# Mutating a nanobody against a histidine kinase domain

The target was the dimerisation/phosphoacceptor domain-containing protein of a signal transduction histidine kinase from Gluconobacter.

Target sequence: MPESSNSSPSVSATAPARRRSQDSGTFRHDLRNALAPALLCADILSTHSDEAVQQNAQTIIDALENALKLLKNSTSSR

The site was largely helical. Target A36, P37, L39, L40 and I44 formed a nonpolar strip bordered by R32, N33 and D43, with E65, L68, K69 and K72 nearby. The binder was a 116-residue nanobody, numbered here sequentially along its chain.

Starting nanobody: QVQLQESGGGLVQAGGSLRLSCVASGRNFSLDSTVWFRQAPGKERKFVAAIYDVLILYAESVKGRFTISRDNAKNTVHLQMNSLKPEDTAVYYCHSRQLEDIKRYWGKGTQVTVSS

Here is the predicted structure of the unmutated complex.
Amino acid sequence: MPESSNSSPSVSATAPARRRSQDSGTFRHDLRNALAPALLCADILSTHSDEAVQQNAQTIIDALENALKLLKNSTSSR
Amino acid sequence: QVQLQESGGGLVQAGGSLRLSCVASGRNFSLDSTVWFRQAPGKERKFVAAIYDVLILYAESVKGRFTISRDNAKNTVHLQMNSLKPEDTAVYYCHSRQLEDIKRYWGKGTQVTVSS
Repeated sequence: MPESSNSSPSVSATAPARRRSQDSGTFRHDLRNALAPALLCADILSTHSDEAVQQNAQTIIDALENALKLLKNSTSSR
Repeated sequence: QVQLQESGGGLVQAGGSLRLSCVASGRNFSLDSTVWFRQAPGKERKFVAAIYDVLILYAESVKGRFTISRDNAKNTVHLQMNSLKPEDTAVYYCHSRQLEDIKRYWGKGTQVTVSS
């Protein structure tokens, strides 16, 4: 299912978009910092007295750790 | 090996003050994301205070009495505990995450005992 119109003219871009390790490093840093407070809160919740809250917190921790691993691997494997 | 080391615990009378410190041993270890927990005998470990960058959180039971802070120059996190009560008696643990290696690190704990 196309979501955009086919109104794009055939006009060539004069310069390709840049992909730099500098941009990749800034993105990694910013994304890691964005995820960090969520992981902090999940670590806190993992010691909650309610067992259901503890289990949910652990699921969140696992998901966030996996996201951080993907981030680490995607930038270092190039 | 990286280890967290707590210090500053001890025996104090109710109403007194203690200052806990958490120092990381190891090169390039960050305390940017640090949480203090405590565990009283026979009870589960409970959250006390946390710091990440400018974000600071406190358990309701310690708000206004405890202050968490970070000394970036010394890579040390402190927990200033004022107006201590017997219910604050516990082993206090420093917890930190290294976001680059994604691992959790715990100290061995420091005992705080508040006598009435």

All structures and binding outcomes were computed, with no experimental measurements behind them. Each step mutated the working design, the best nanobody up to that point.

## Step 1: V35Y, Y52L and D101S

In CDR1, V35 rested on target L40 and I44. Y52 in CDR2 hydrogen-bonded to target N33 and lay against A36 and P37, while D101 in CDR3 grazed target K72. The change was predicted to be neutral for binding and was not kept. Y35 traded I44 for a hydrogen bond to D43, and L52 traded N33 for L40, so gains may have offset losses.

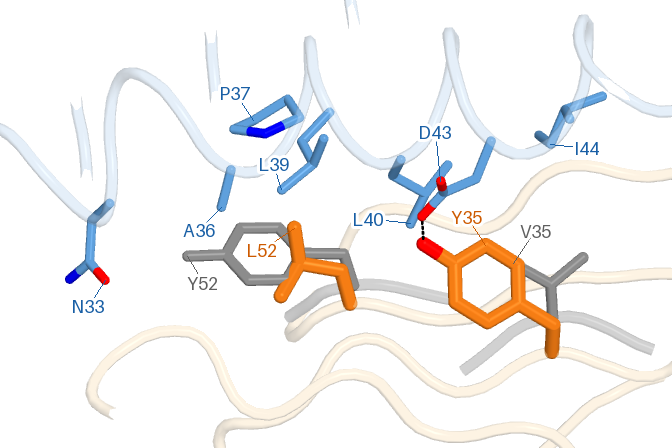
Y52L and V35Y near target N33, L40, D43 and I44, with old side chains gray, new ones orange and target residues blue. In every panel, a dashed line is a polar contact in that particular model; the text counts only contacts that most of the models share.

## Step 2: L57F, R97G and R104E

L57 in CDR2 brushed target C41 and I44. In CDR3, R97 leaned on target L39 and formed salt bridges with D43 and E65, and R104 also paired with D43. The predictions marked this as probably a far worse binder, and it was dropped. It could not be placed on the target with confidence. Removing both arginines and adding a negative charge near acidic residues was a plausible cause.

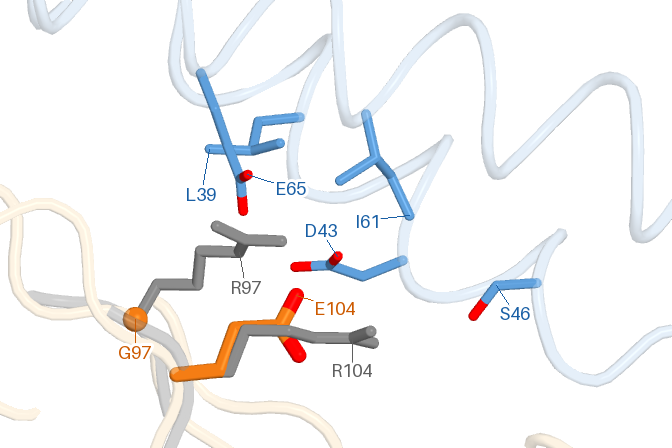
R104E and R97G laid onto the earlier design's pose, near target L39, D43 and E65.

## Step 3: R97L and I102V

R97 bridged target D43 and E65, and I102 in CDR3 sat against target E65, L68 and K69. Predicted binding resembled that of the working design, which stayed. V102 held the same partners. L97 retained only L39, but binder R104 picked up a salt bridge to E65, perhaps compensating.

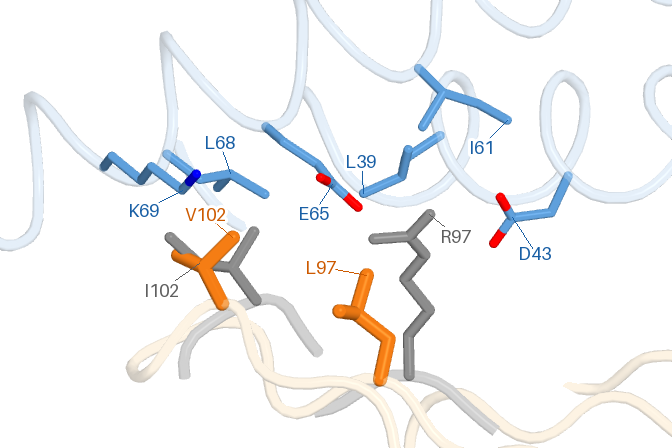
I102V and R97L near target L39, D43, E65 and L68.

## Step 4: I102V

Here only I102, lying on target E65, L68 and K69, was mutated. The change was predicted to help binding and entered the working design. Valine kept those contacts, while binder L55 and L57 settled onto the nonpolar strip and V35, H95 and L99 each lost some contact. The shorter side chain may have let the nanobody seat differently. By comparison, R97L had apparently cancelled this benefit.

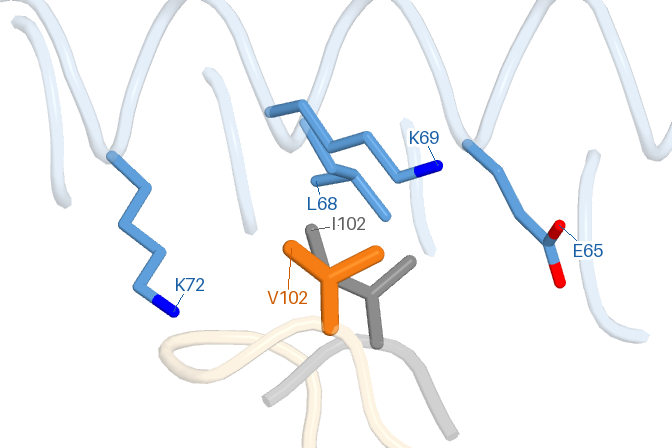
I102V near target E65, L68, K69 and K72.

## Step 5: S33I, Y52W and D53K

Binder S33 in CDR1 hardly reached target L40, Y52 met target N33, A36 and P37, and D53 in CDR2 had no stable partner. The variant emerged from the calculations as probably a better binder, and all three mutations were carried forward. I33 covered A36, L39 and L40, W52 lay across N33, A36 and P37, and K53 skimmed N33. Greater nonpolar burial likely outweighed the loss of Y52's hydrogen bond and R104's salt bridge, though no mutation was tested alone.

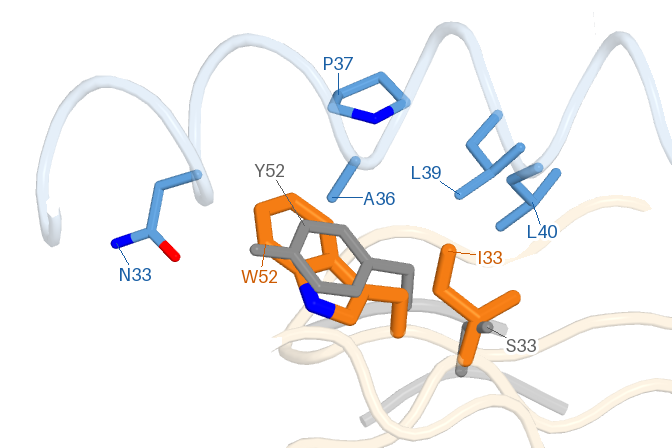
Y52W and S33I near target N33, A36, P37, L39 and L40.

## Step 6: D101W

D101 made only glancing contact with target K72. Modelled binding by D101W matched that of the working design, so aspartate stayed. Tryptophan did lie against K72, but covering a flexible lysine at the rim probably offered little.

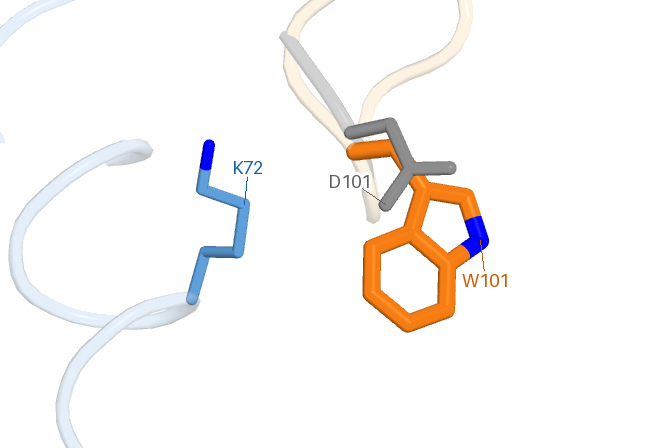
D101W near target K72.

## Step 7: K53H and L55Y

In CDR2, K53 skimmed target N33 and L55 rested on target P37. The change was predicted to hurt binding badly and was rejected. Neither new residue held a stable contact, suggesting that losing leucine's fit against the proline ring was costly.

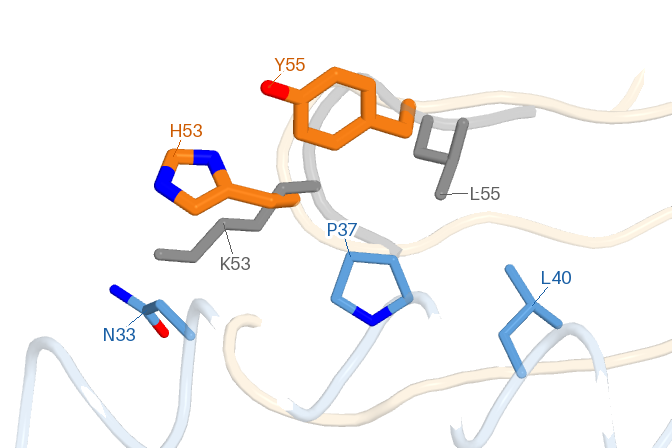
L55Y and K53H near target N33, P37 and L40.

## Step 8: D101Q

This mutation removed the charge of D101, at the edge of target K72. It was computed to be probably neutral and was not adopted. Glutamine also just grazed K72, so the charge seemed to matter little.

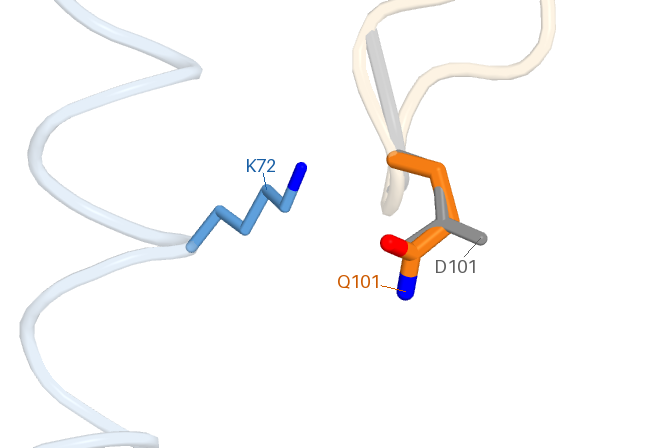
D101Q near target K72.

## Step 9: R104T

By now R104 had only marginal contact with target E65. Predicted binding by R104T resembled that of the working design, which was retained. Threonine was equally marginal, and with the D43 salt bridge already gone there was presumably little to lose.

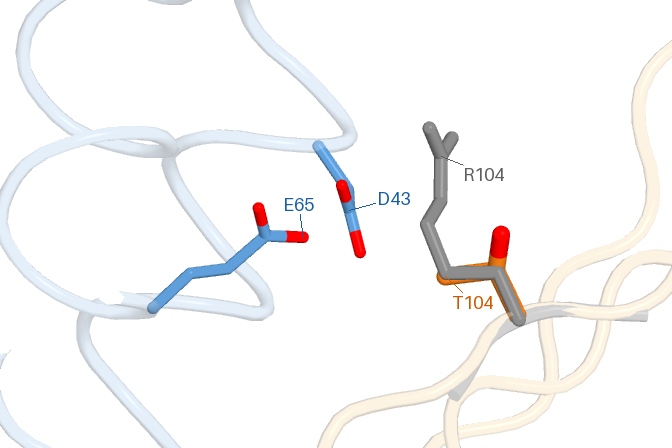
R104T near target D43 and E65.

## Step 10: K53H

K53, which skimmed target N33, was mutated alone. The change was predicted to be neutral for binding, and lysine stayed. Histidine touched N33 just as lightly. This pointed to L55Y, alone or in combination, as the liability in step 7.

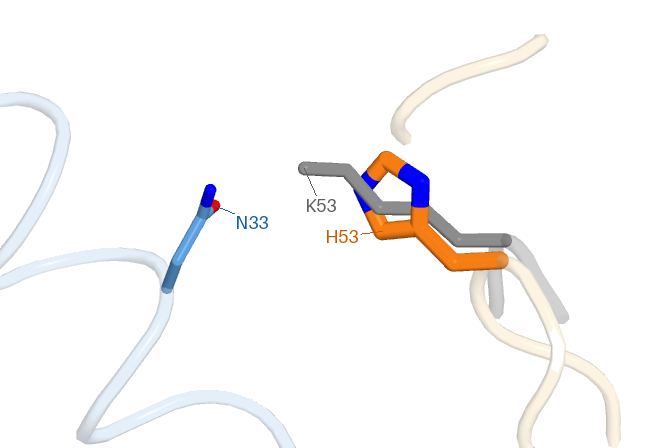
K53H near target N33.

## Step 11: K53L, L55Y and R104Q

K53 and R104 lay loosely by target N33 and E65, respectively, while L55 sat on target P37. The model rated the variant as probably a worse binder, and it was discarded. Q104 stayed marginal, and L53 and Y55 found no lasting partner. Since positions 53 and 104 had tolerated other changes, the bulky tyrosine was again the likeliest cause.

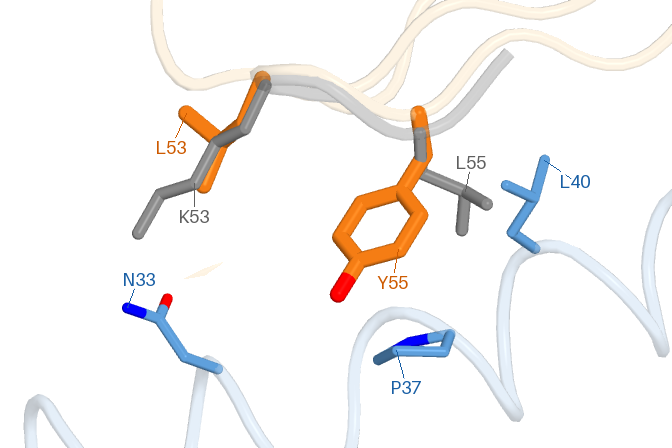
L55Y and K53L near target N33, P37 and L40.

## Step 12: L57R and Q98D

L57 lay on target L40 and I44, whereas Q98 in CDR3 had no regular target contact. Predicted binding surpassed that of the working design, and both mutations were kept. R57 still covered L40 and I44, presumably with its hydrocarbon stem, and D98 remained out of contact. Binder E100 regained a salt bridge to target R32, and the backbone of binder D101 hydrogen-bonded to target K72. The benefit may have been indirect and could not be assigned to either mutation.

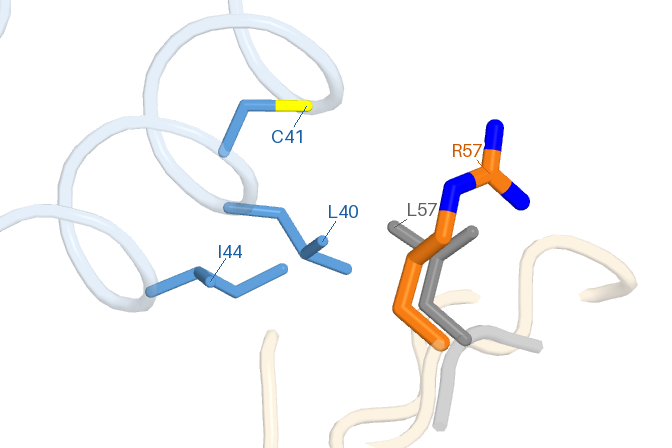
L57R near target L40, C41 and I44.

## Step 13: I33R, L55N and L99W

Binder I33 covered target A36, L39 and L40, and L55 covered P37 and L40. L99 in CDR3 lightly touched target R32, A36, L39 and L68. The change was predicted to hurt binding severely and was dropped. W99 pressed on A36, L39 and L68, and R33 hydrogen-bonded to target N33, but R33 left both leucines and N55 lost contact. Polar side chains probably suited the nonpolar strip poorly.

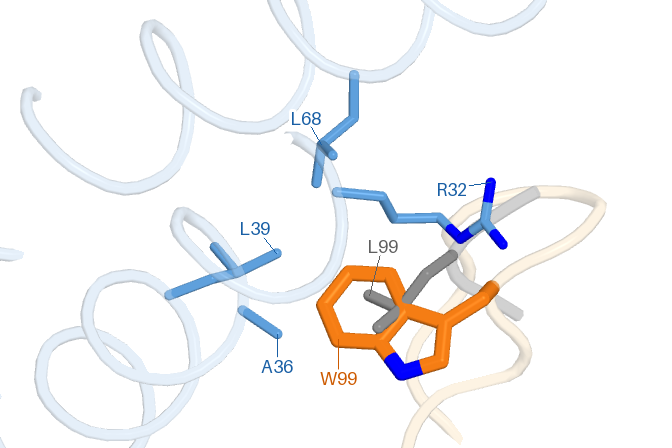
L99W near target R32, A36, L39 and L68.

## Step 14: R97K and L99V

R97 touched target L39 and paired with D43 and E65, while L99 loosely spanned target R32, A36, L39 and L68. The predictions indicated probably a worse binder, so neither mutation was kept. K97 preserved the salt bridges, and V99 touched only L68. Valine's shorter reach may have mattered, but the contacts gave no clear explanation.

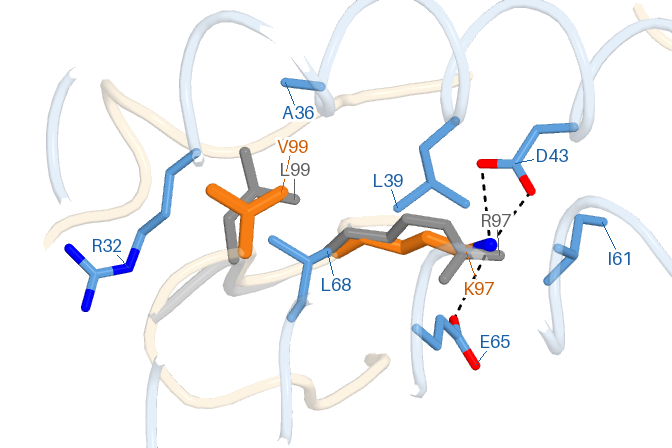
R97K and L99V near target A36, L39, D43, E65 and L68.

## Step 15: R97V

This mutation removed the arginine bridging target D43 and E65. Computed binding was comparable to that of the working design, and R97 stayed. V97 scarcely reached L39 and D43, but binder R104 took over the D43 salt bridge. One arginine could apparently stand in for the other.

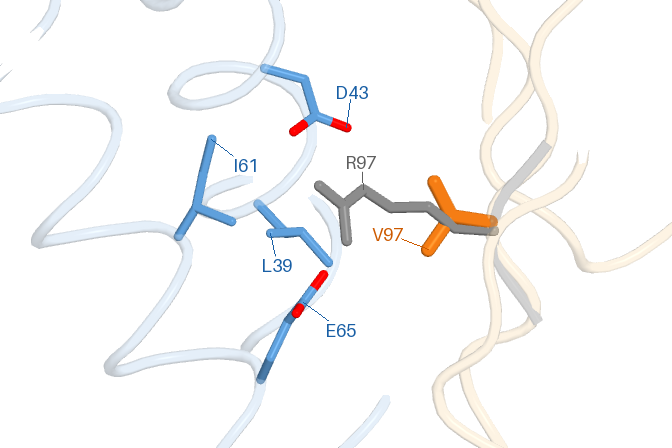
R97V near target L39, D43 and E65.

## Step 16: R57Y and V102Q

R57 lay on target L40 and I44, and V102 on target E65, L68 and K69. The change was predicted to hurt binding and was rejected. Both replacements kept those partners, and Y57 added C41. However, binder K46 lost its hydrogen bond to the target T47 backbone, and binder L55 slipped off L40. Either larger shape may have disturbed the seating.

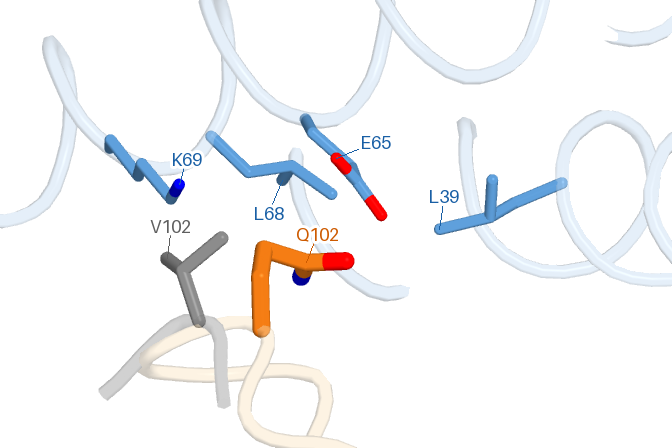
V102Q near target E65, L68 and K69.

## Step 17: V35F, A50P and L55T

V35 grazed target D43. In CDR2, A50 touched target L40, and L55 covered P37 and L40. The variant was modelled as probably no better or worse a binder, and was not adopted. F35 reached D43 and I44, and P50 added I44, perhaps balancing T55's retreat from P37 and R57's loss of L40.

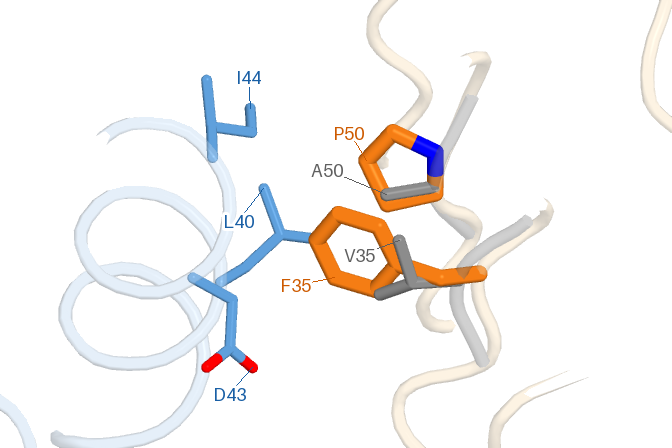
V35F and A50P near target L40, D43 and I44.

## Step 18: I33T, R97I and L99H

Binder I33 covered target A36, L39 and L40, R97 bridged D43 and E65, and L99 brushed its neighbours, including target L68. Predicted binding trailed that of the working design, which stood. T33 retained only L40, H99 met A36 and L68, and binder E100 lost its salt bridge to R32. R104 again took over D43, so reduced nonpolar coverage at position 33 was a reasonable, though unisolated, suspect.

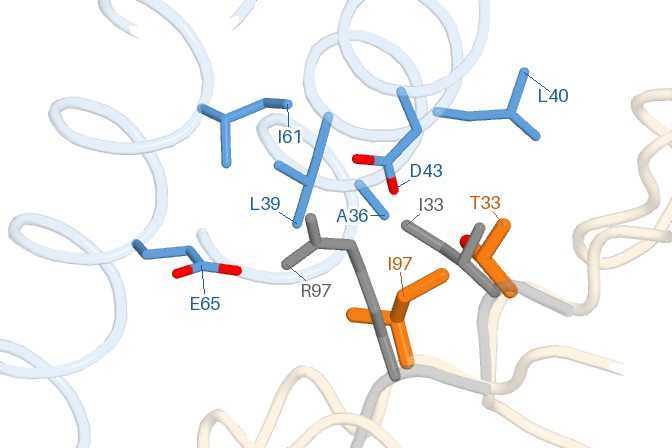
I33T and R97I near target A36, L39, L40, D43 and E65.

## What the predictions favor for this target

The best design came from step 12 and carried S33I, Y52W, D53K, L57R, Q98D and I102V. It had a confidently modelled interface and was predicted to bind far better than the start.

Final nanobody: QVQLQESGGGLVQAGGSLRLSCVASGRNFSLDITVWFRQAPGKERKFVAAIWKVLIRYAESVKGRFTISRDNAKNTVHLQMNSLKPEDTAVYYCHSRDLEDVKRYWGKGTQVTVSS

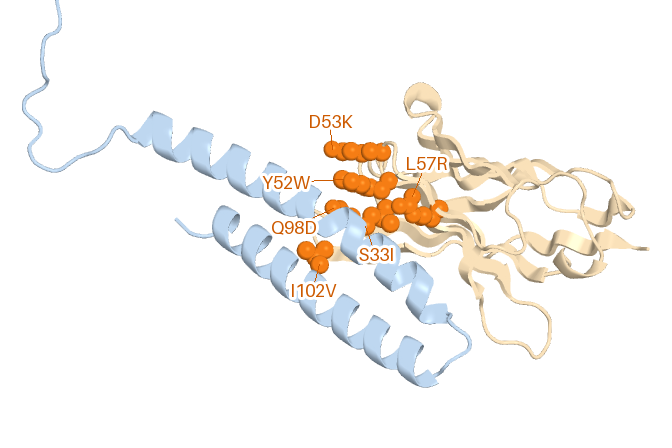
The final complex, with the target pale blue, the nanobody pale orange and side chains that differ from the start as orange spheres.

The predictions favored nonpolar coverage of the target strip from A36 to I44, supplied by binder I33, A50, W52, L55 and the stem of R57, with framework F37, K46 and F47 holding the end near target T47. They also favored a compact valine at binder position 102 against target L68, the only individually demonstrated gain.

Around that core, the best design paired binder E100 with target R32 and placed a positive side chain by target D43 and E65. R97 filled that role, although R104 could partly substitute. Binder positions 53, 101 and 104 tolerated the single mutations tried.

The modelled results argued against tyrosine at binder position 55. More tentatively, because the mutations came in groups, they disfavored polar residues at 33, asparagine at 55, and removing both arginines that faced the target's acidic patch.